Q: The target is a FabA-like protein from Cocleimonas: MTGMNQIISAEELNQQYPEKDKWPTFSAYETPSILPTDNSYDVICDIPANLSYFKGHFPDQAVLPGVVQINWANDLAKRIFKYEEFRGVNSLKFNTMILPETKVILSLTLSPKKHTVKFRYTSITEDDSMTEEKDEILFSSGIFVFSEAK

The starting minibinder is: MSFFSYFFLALFFGGIPLEESYEEELDIMYEDLEDDFGKNKVIKKLLEKAYKKYKKEIKKLKQ

Backbone model:
């Protein structure tokens, strides 16, 4: 049985994840697609300060926990790419802290032959920036591994 | 700080340096994250490994 890729709008994601203290607000990231496949999915995540993960338990600076980043990306990957079993995560990197009131791009890339989905949280780059080549910030990345057959 | 230590710091605190005074907050955060994500076996194992690492690092800071 093929894993059907389903295009899910940011509006639909917001309806599926209505707990605003547990999930970001999703917005469309408009990037022209020149590929005929649905192997990638990009969405803007608006990370509000009122997430429960930012409670005032830490005195100086609230930071989005890495496991929350993993859970958001994994749950979206399973919904979008329809994988049955999450078996593990490889190549986890946490390069830069994600702070409250940050907008980030969540990028998911399916590798059907490998049964993996790579996730990346990156900064939003804009044309009005004076920097051209190195203005993307990698917050975190990793590779989800799924099982197809038993 | 080693890459391995930074990895576990990032799972709970997003990379904030660990201090002895954070022990109670670490325990509360672990319970909250386990409640939210403990049904996912992969994430649960990551949480447990990170929690054990933090507890060991807290003991070192108390010395």
């Amino acid at each position: 049985m093929t894993g059907m890729n389903q295009i899910i709008s940011a509006e639909e994601l917001n309806q599926q994840y209505p707990e605003k203290d547990k999930w970001p607000t999703f917005s469309a990231y408009e990037t022209p697609s020149i590929l005929p496949t649905d192997n990638s999915y990009d969405v803007i995540c608006d990370i509000p300060a009122n997430l429960s993960y930012f409670k005032g338990h830490f005195p100086d600076q609230a930071v989005l926990p890495g496991v929350v980043q993993i859970n958001w990306a994994n749950d979206l990957a399973k919904r979008i790419f329809k994988y049955e079993e999450f078996r593990g995560v490889n190549s986890l990197k946490f390069n830069t802290m994600i702070l409250p009131e940050t907008k980030v791009i969540l990028s998911l890339t399916l590798s059907p032959k490998k049964h993996t989905v790579k996730f990346r949280y990156t900064s939003i780059t804009e044309d009005d920036s004076m920097t051209e080549e190195k203005d993307e910030i990698l917050f975190s990345s990793g590779i989800f591994v799924f099982s197809e057959a038993k | 700080m080693s890459f391995f230590s930074y990895f576990f710091l990032a799972l709970f605190f997003g990379g904030i340096p660990l201090e002895e005074s954070y022990e109670e907050e670490l325990d509360i955060m672990y319970e909250d994250l386990e409640d939210d994500f403990g049904k996912n076996k992969v994430i649960k194992k990551l949480l447990e490994k990170a929690y054990k690492k933090y507890k060991k690092e807290i003991k070192k800071l108390k010395q």

Every structure and effect on binding here is predicted by computer rather than measured.

Binder Leu47, in helix 3, rests against target Val67. Is L47R affinity-enhancing, affinity-reducing or affinity-neutral?

A: Strongly affinity-reducing, by prediction. No reliable bound arrangement emerges, probably because a charged side chain is costly to bury against valine.

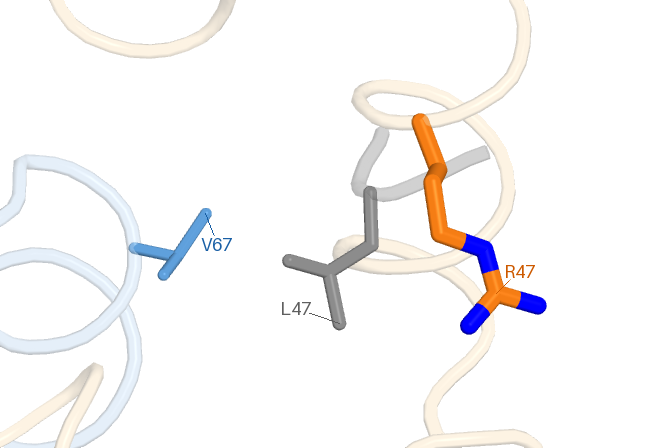
L47R is overlaid on the earlier pose, with the old side chain gray, the new one orange and target Val67 blue. Throughout, dashed lines are the polar contacts of just the one model drawn; the description keeps to bonds found in a majority of the models.

Q: Binder Phe13 touches target Phe58, loop residue Gly14 grazes target Val63, Leu64, Pro65 and Met97, and Leu47 meets target Val67. True or false: F13M with G14N and L47F would boost affinity.

A: False; predicted affinity falls steeply. The binder has no convincing placement. Extra bulk at 14 or 47 may crowd the interface, but the changes cannot be judged separately.

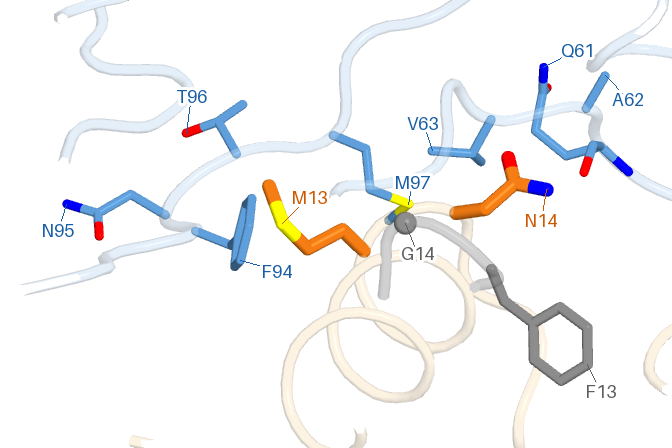
F13M and G14N are overlaid on the earlier pose near target Val63, Phe94 and Met97.

Q: Would F13Y, I28V and L46V tighten or loosen the grip? Binder Phe13 meets target Phe58, Ile28 has no lasting contact, and Leu46 meets target Leu92.

A: Loosen it, the model suggests. Tyr13 loses its partner, Val28 stays unengaged, and Val46 meets target Ile70 instead. The binder shifts, parting its Tyr6 from target Phe94 and its Leu11 side chain from target Val67, which may explain the decline.

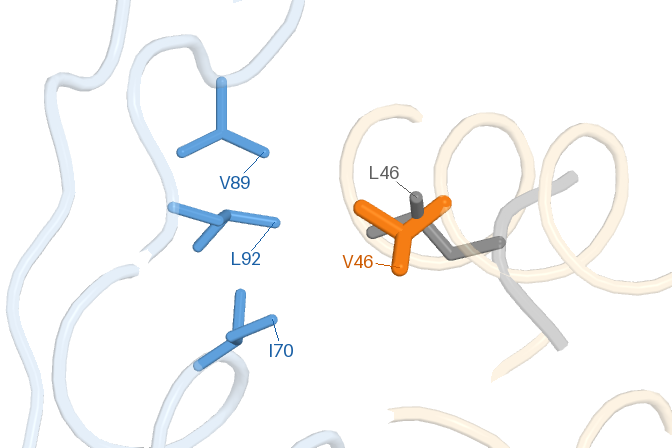
L46V is shown with target Ile70, Val89 and Leu92.

Q: Binder Gly15 brushes target Met97, while Leu46 and Leu47 touch target Leu92 and Val67 respectively. Tell me whether the candidate with G15I, L46W and L47I gains or loses affinity.

A: It loses much of its predicted affinity and finds no dependable pose. A stiffer loop, an oversized tryptophan or altered branching at 47 could each contribute.

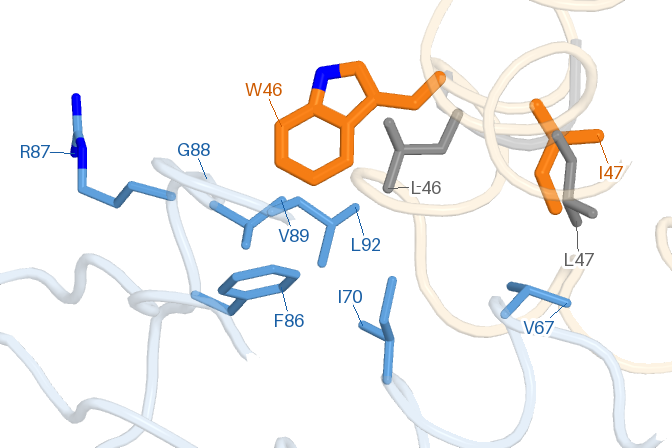
L46W and L47I are shown near target Val67, Ile70 and Leu92.

Q: Binder Asn40, in the loop before helix 3, lies against target Phe86. So if I introduce N40L, does binding go down?

A: Yes, predicted binding drops sharply, leaving no trustworthy pose. Although leucine might seem suited to an aromatic neighbour, asparagine may support a loop shape or polar interaction that leucine cannot.

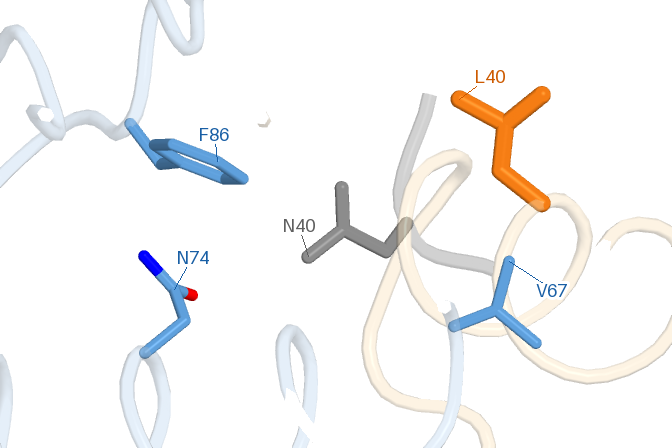
N40L is overlaid on the earlier pose beside target Val67, Asn74 and Phe86.

Q: Binder Met29 touches target Phe58, Val42 spans target Phe86, Arg87 and Gly88, and Ile43 meets target Ile70 and Asn71. Would you expect M29I, V42A and I43A to destabilise the complex?

A: Yes, it is likely destabilised severely. The model cannot place the binder with confidence. The alanines plausibly strip away helix 3 packing, though M29I may contribute.

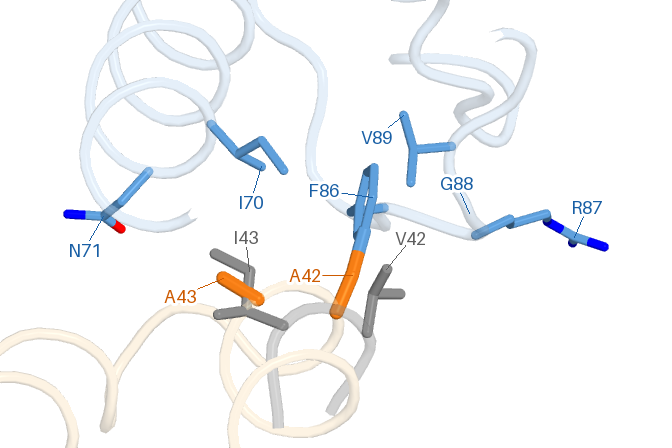
V42A and I43A are shown near target Ile70, Asn71 and Phe86.

Q: Binder Tyr6, in helix 1, leans on target Phe94. How would you categorise Y6F?

A: Affinity-enhancing, by prediction, so this becomes the working design. Phe6 itself makes no lasting contact. Instead, binder Phe8 takes over from Phe7 against target Leu92 and Phe94, binder Leu11 reaches target Met97, and binder Ala10 loses its backbone hydrogen bond to target Gly66. The benefit seems to come from helix 1 settling differently.

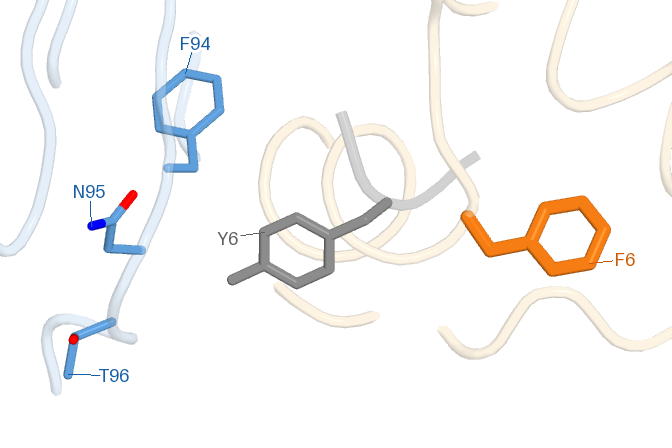
Y6F is shown with target Phe94, Asn95 and Thr96.

Q: Binder Leu11 now touches target Phe94 and Met97, and its backbone hydrogen-bonds to target Gly66, as Gly14's does to target His57. Binder Asp36 has a salt bridge to target Lys22 and a hydrogen bond to target Tyr53. True or false: L11F, G14N and D36S together would boost affinity.

A: False; modelled affinity goes far down. Phe11 disengages, Asn14 lies against target Met97, and Ser36 only grazes the aspartate's partners. Binder Phe12 also loses its backbone bond to target Gly66, and binder Leu33 leaves target Tyr53. Losing polar anchors along with packing probably accounts for the fall.

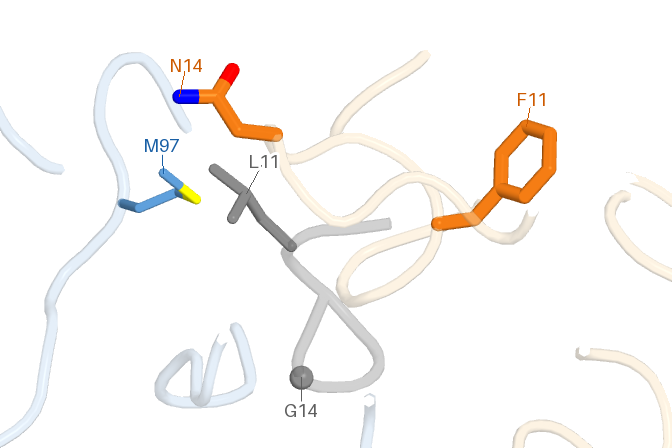
L11F and G14N appear near target Met97, with the old binder overlaid on the new pose.

Q: Binder Phe7 now contacts target Asn95. Would F7I tighten or loosen the grip?

A: Loosen it, in the prediction. Ile7 only skims target Leu92, although binder Met29 gains contact with target Phe58. The smaller side chain may not replace the ring's packing in this setting.

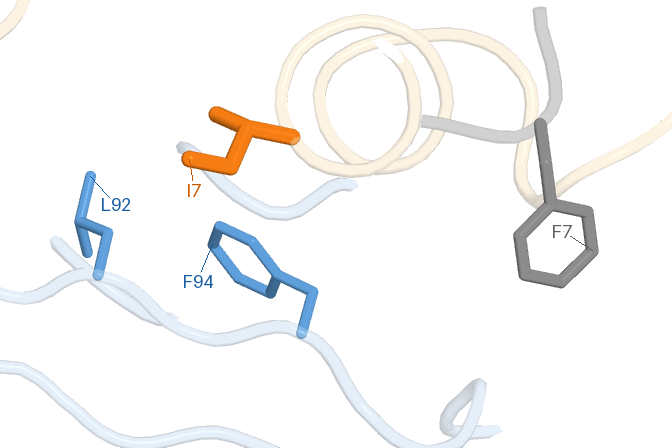
F7I appears near target Leu92 and Phe94, with the old binder overlaid on the new pose.

Q: Binder Leu11 engages target Gly66, Phe94 and Met97, while the binder's loop residues Ile16 and Pro17 have no regular partners. Does the candidate with L11F, I16V and P17D gain or lose affinity?

A: It loses predicted affinity. Yet Phe11 keeps those contacts and adds target Asn95 and Thr96, while binder Glu25 and Met29 pick up target His57 and Phe58 respectively. Val16 and Asp17 remain unengaged. The contacts do not explain this loss.

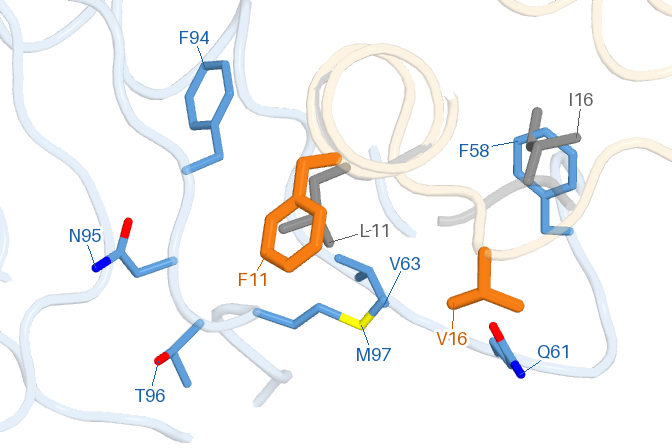
L11F and I16V are shown near target Phe58, Val63, Phe94 and Met97.

Q: In helix 2, binder Glu25 touches target Phe58, and Met29 touches target His57 and Pro65. Binder Ile58 has no stable contact. If I introduce E25N, M29I and I58L, does binding go down?

A: No, it is predicted to hold about steady, and the working design stays as it is. Asn25 grazes target Gly56 and His57, Ile29 keeps target His57, and Leu58 remains free. This stretch of helix 2 seems fairly tolerant.

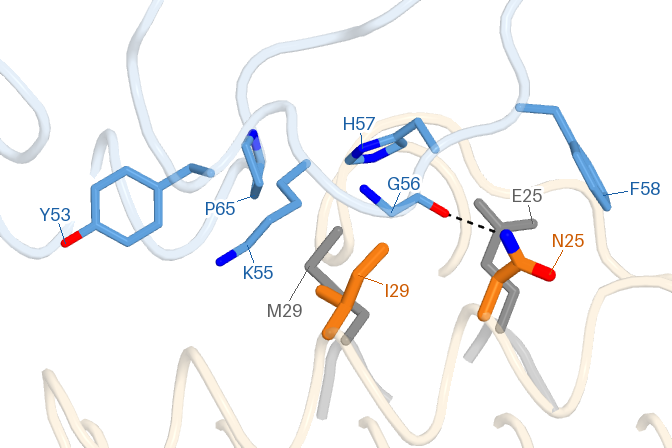
E25N and M29I are shown near target Gly56, His57, Phe58 and Pro65.

Q: Binder Ile16 has no persistent partner. Would you expect I16K to destabilise the complex?

A: Yes, it is likely destabilised, even though Lys16 lies against target Phe58 and forms a salt bridge with target Asp60. Such a bridge may not repay the cost of immobilising lysine and removing its surrounding water.

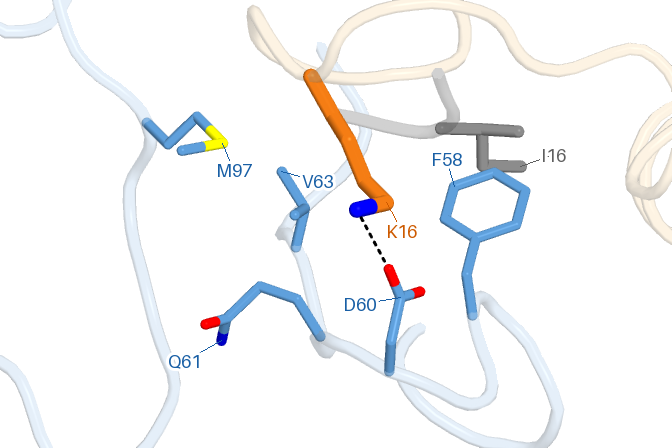
I16K appears near target Phe58 and Asp60, with the old binder overlaid on the new pose.

Q: Binder Ile16 is unengaged, Glu25 meets target Phe58, and Asn40 touches target Phe86 while hydrogen-bonding to target Asn74. Categorise I16V with E25I and N40W.

A: Strongly affinity-reducing, as computed, with no credible pose. N40W is a reasonable suspect, since leucine also fares badly there, but this candidate does not isolate it.

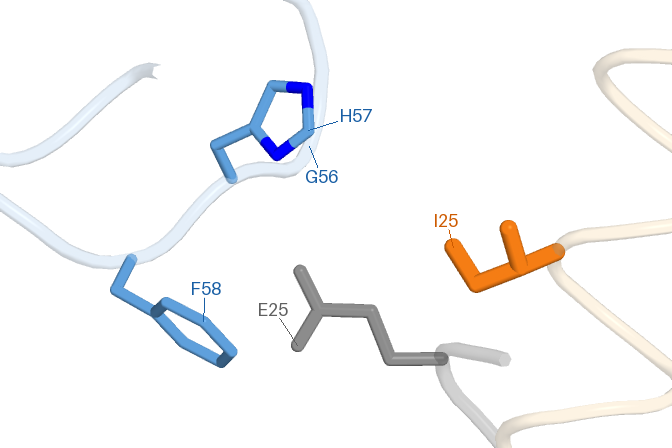
E25I is overlaid on the earlier pose beside target Gly56, His57 and Phe58.

Q: Binder Tyr22 and Glu25 both contact target Phe58, while Ile16 lacks a partner. True or false: I16V, Y22L and E25D would boost affinity.

A: False; expected affinity goes down. Leu22 and Asp25 disengage, and Val16 merely brushes target Phe58 and Gln61. Binder Phe12, Met29 and Leu46 gain contacts with target Ile70, Phe58 and Val89 respectively, but binder Leu33 and Asp36 both let go of target Tyr53, which may matter more.

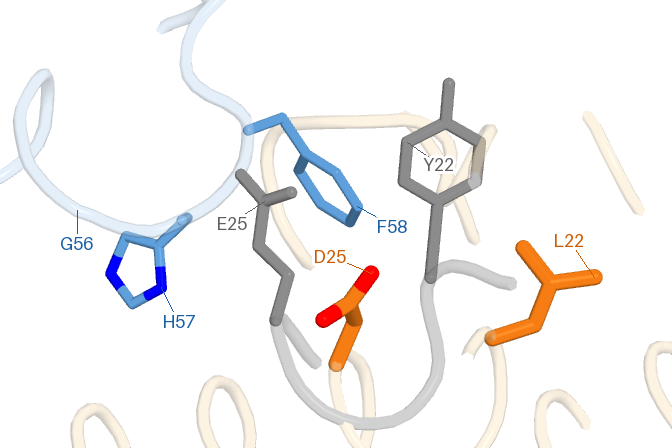
E25D and Y22L are shown with target Gly56, His57 and Phe58.

Q: The backbone of binder Gly14 hydrogen-bonds to target His57. Tell me whether G14N alone gains or loses affinity.

A: It loses affinity in the model. Asn14 instead bonds to the backbone of target Val63 and touches target Pro65. Glycine probably allows a close approach or turn that asparagine disturbs, consistent with the other candidates carrying G14N.

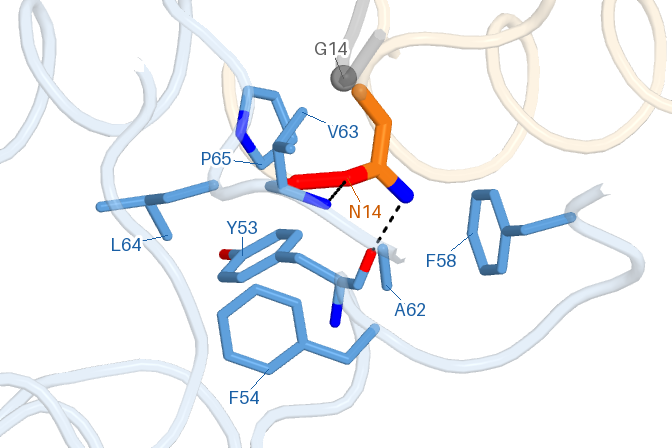
G14N is shown near target Val63, Leu64 and Pro65.

Q: Binder Asp36 pairs with target Lys22 and hydrogen-bonds to target Tyr53. So with D36Q, does binding go down?

A: Yes, computed binding drops heavily. Neutral Gln36 keeps only a hydrogen bond to target Lys22. The binder shifts: its Phe6, Phe7 and Ala10 meet target Phe94, its Phe8 leaves target Leu92 and Phe94, and its Leu11 leaves target Met97. The short, charged aspartate appears to anchor the whole arrangement.

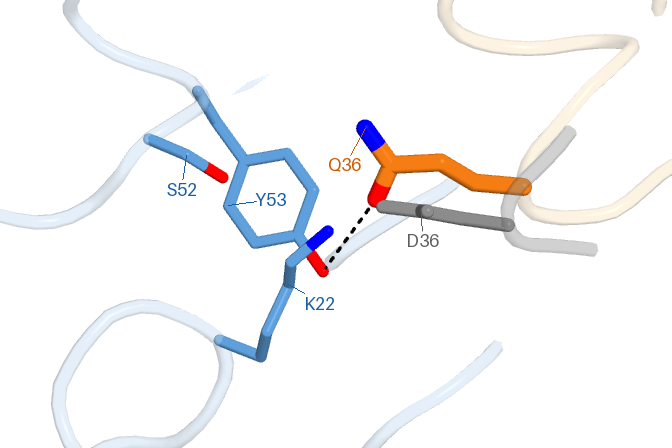
D36Q is shown with target Lys22, Ser52 and Tyr53.

Q: Binder Phe6 has no lasting contact, Phe7 touches target Asn95, and Ile43 meets target Ile70 and Asn71. Would you expect F6R, F7I and I43L to destabilise the complex?

A: No, it is likely stabilised, and this becomes the working design. Arg6 and Ile7 have no regular partners, while Leu43 keeps isoleucine's contacts and adds target Phe86. Leucine may fill that site better, and arginine may suit an exposed position. No single change can take the credit, and F7I alone is unfavourable.

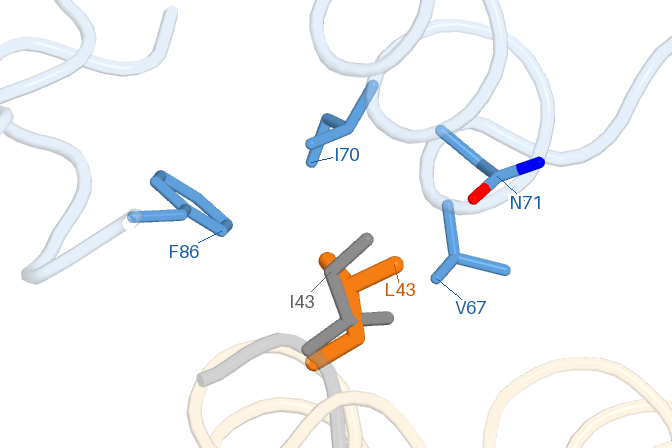
I43L is shown with target Val67, Ile70, Asn71 and Phe86.

Q: Binder Leu47 still rests on target Val67. How would you categorise L47I?

A: Strongly affinity-reducing, the model indicates. Ile47 still touches that valine, but helix 1 rearranges. Binder Phe8 leaves target Leu92 and Phe94, binder Leu11 trades target Met97 for a backbone bond to target Val67, and binder Ala10 regains target Gly66 and Phe94. Branching nearer the backbone may disturb how the helices fit together.

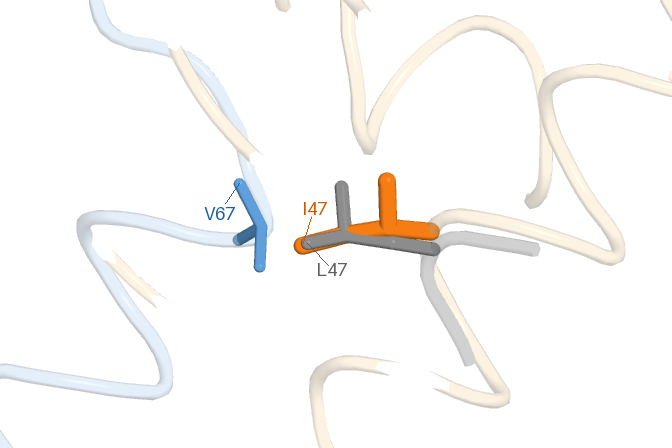
L47I is shown with target Val67.

Q: Which design comes out best overall?

A: The one carrying Y6R, F7I and I43L, reached by way of Y6F. It is predicted to bind far better than the start, with a confidently modelled interface: MSFFSRIFLALFFGGIPLEESYEEELDIMYEDLEDDFGKNKVLKKLLEKAYKKYKKEIKKLKQ

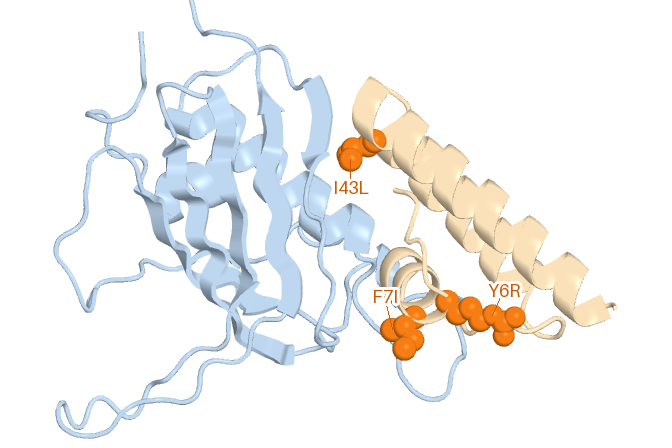
The final complex shows the target in pale blue, the binder in pale orange and the side chains that differ from the start as orange spheres.

Q: What does this target want from a binder?

A: The predictions favor closely fitted hydrophobic side chains. In helix 1, Phe8, Leu11 and Phe12 gather around target Phe94, with the backbones of 11 and 12 bonding to target Gly66. In helix 2, Leu33 and Phe37 cover target Tyr53 and Val67. In helix 3, Val42 and Leu43 meet target Phe86, and Leu47 meets target Val67.

They also favor aspartate at binder position 36 for target Lys22 and Tyr53, glycine at 14 and asparagine at 40. Positions 6 and 7 need no direct contact.

They disfavor removing the charge at 36, putting large hydrophobic residues at 40, and replacing Leu47, even with isoleucine. Shrinking 42 and 43 also looks risky, and added contacts, such as a salt bridge from position 16, do not guarantee better predicted binding.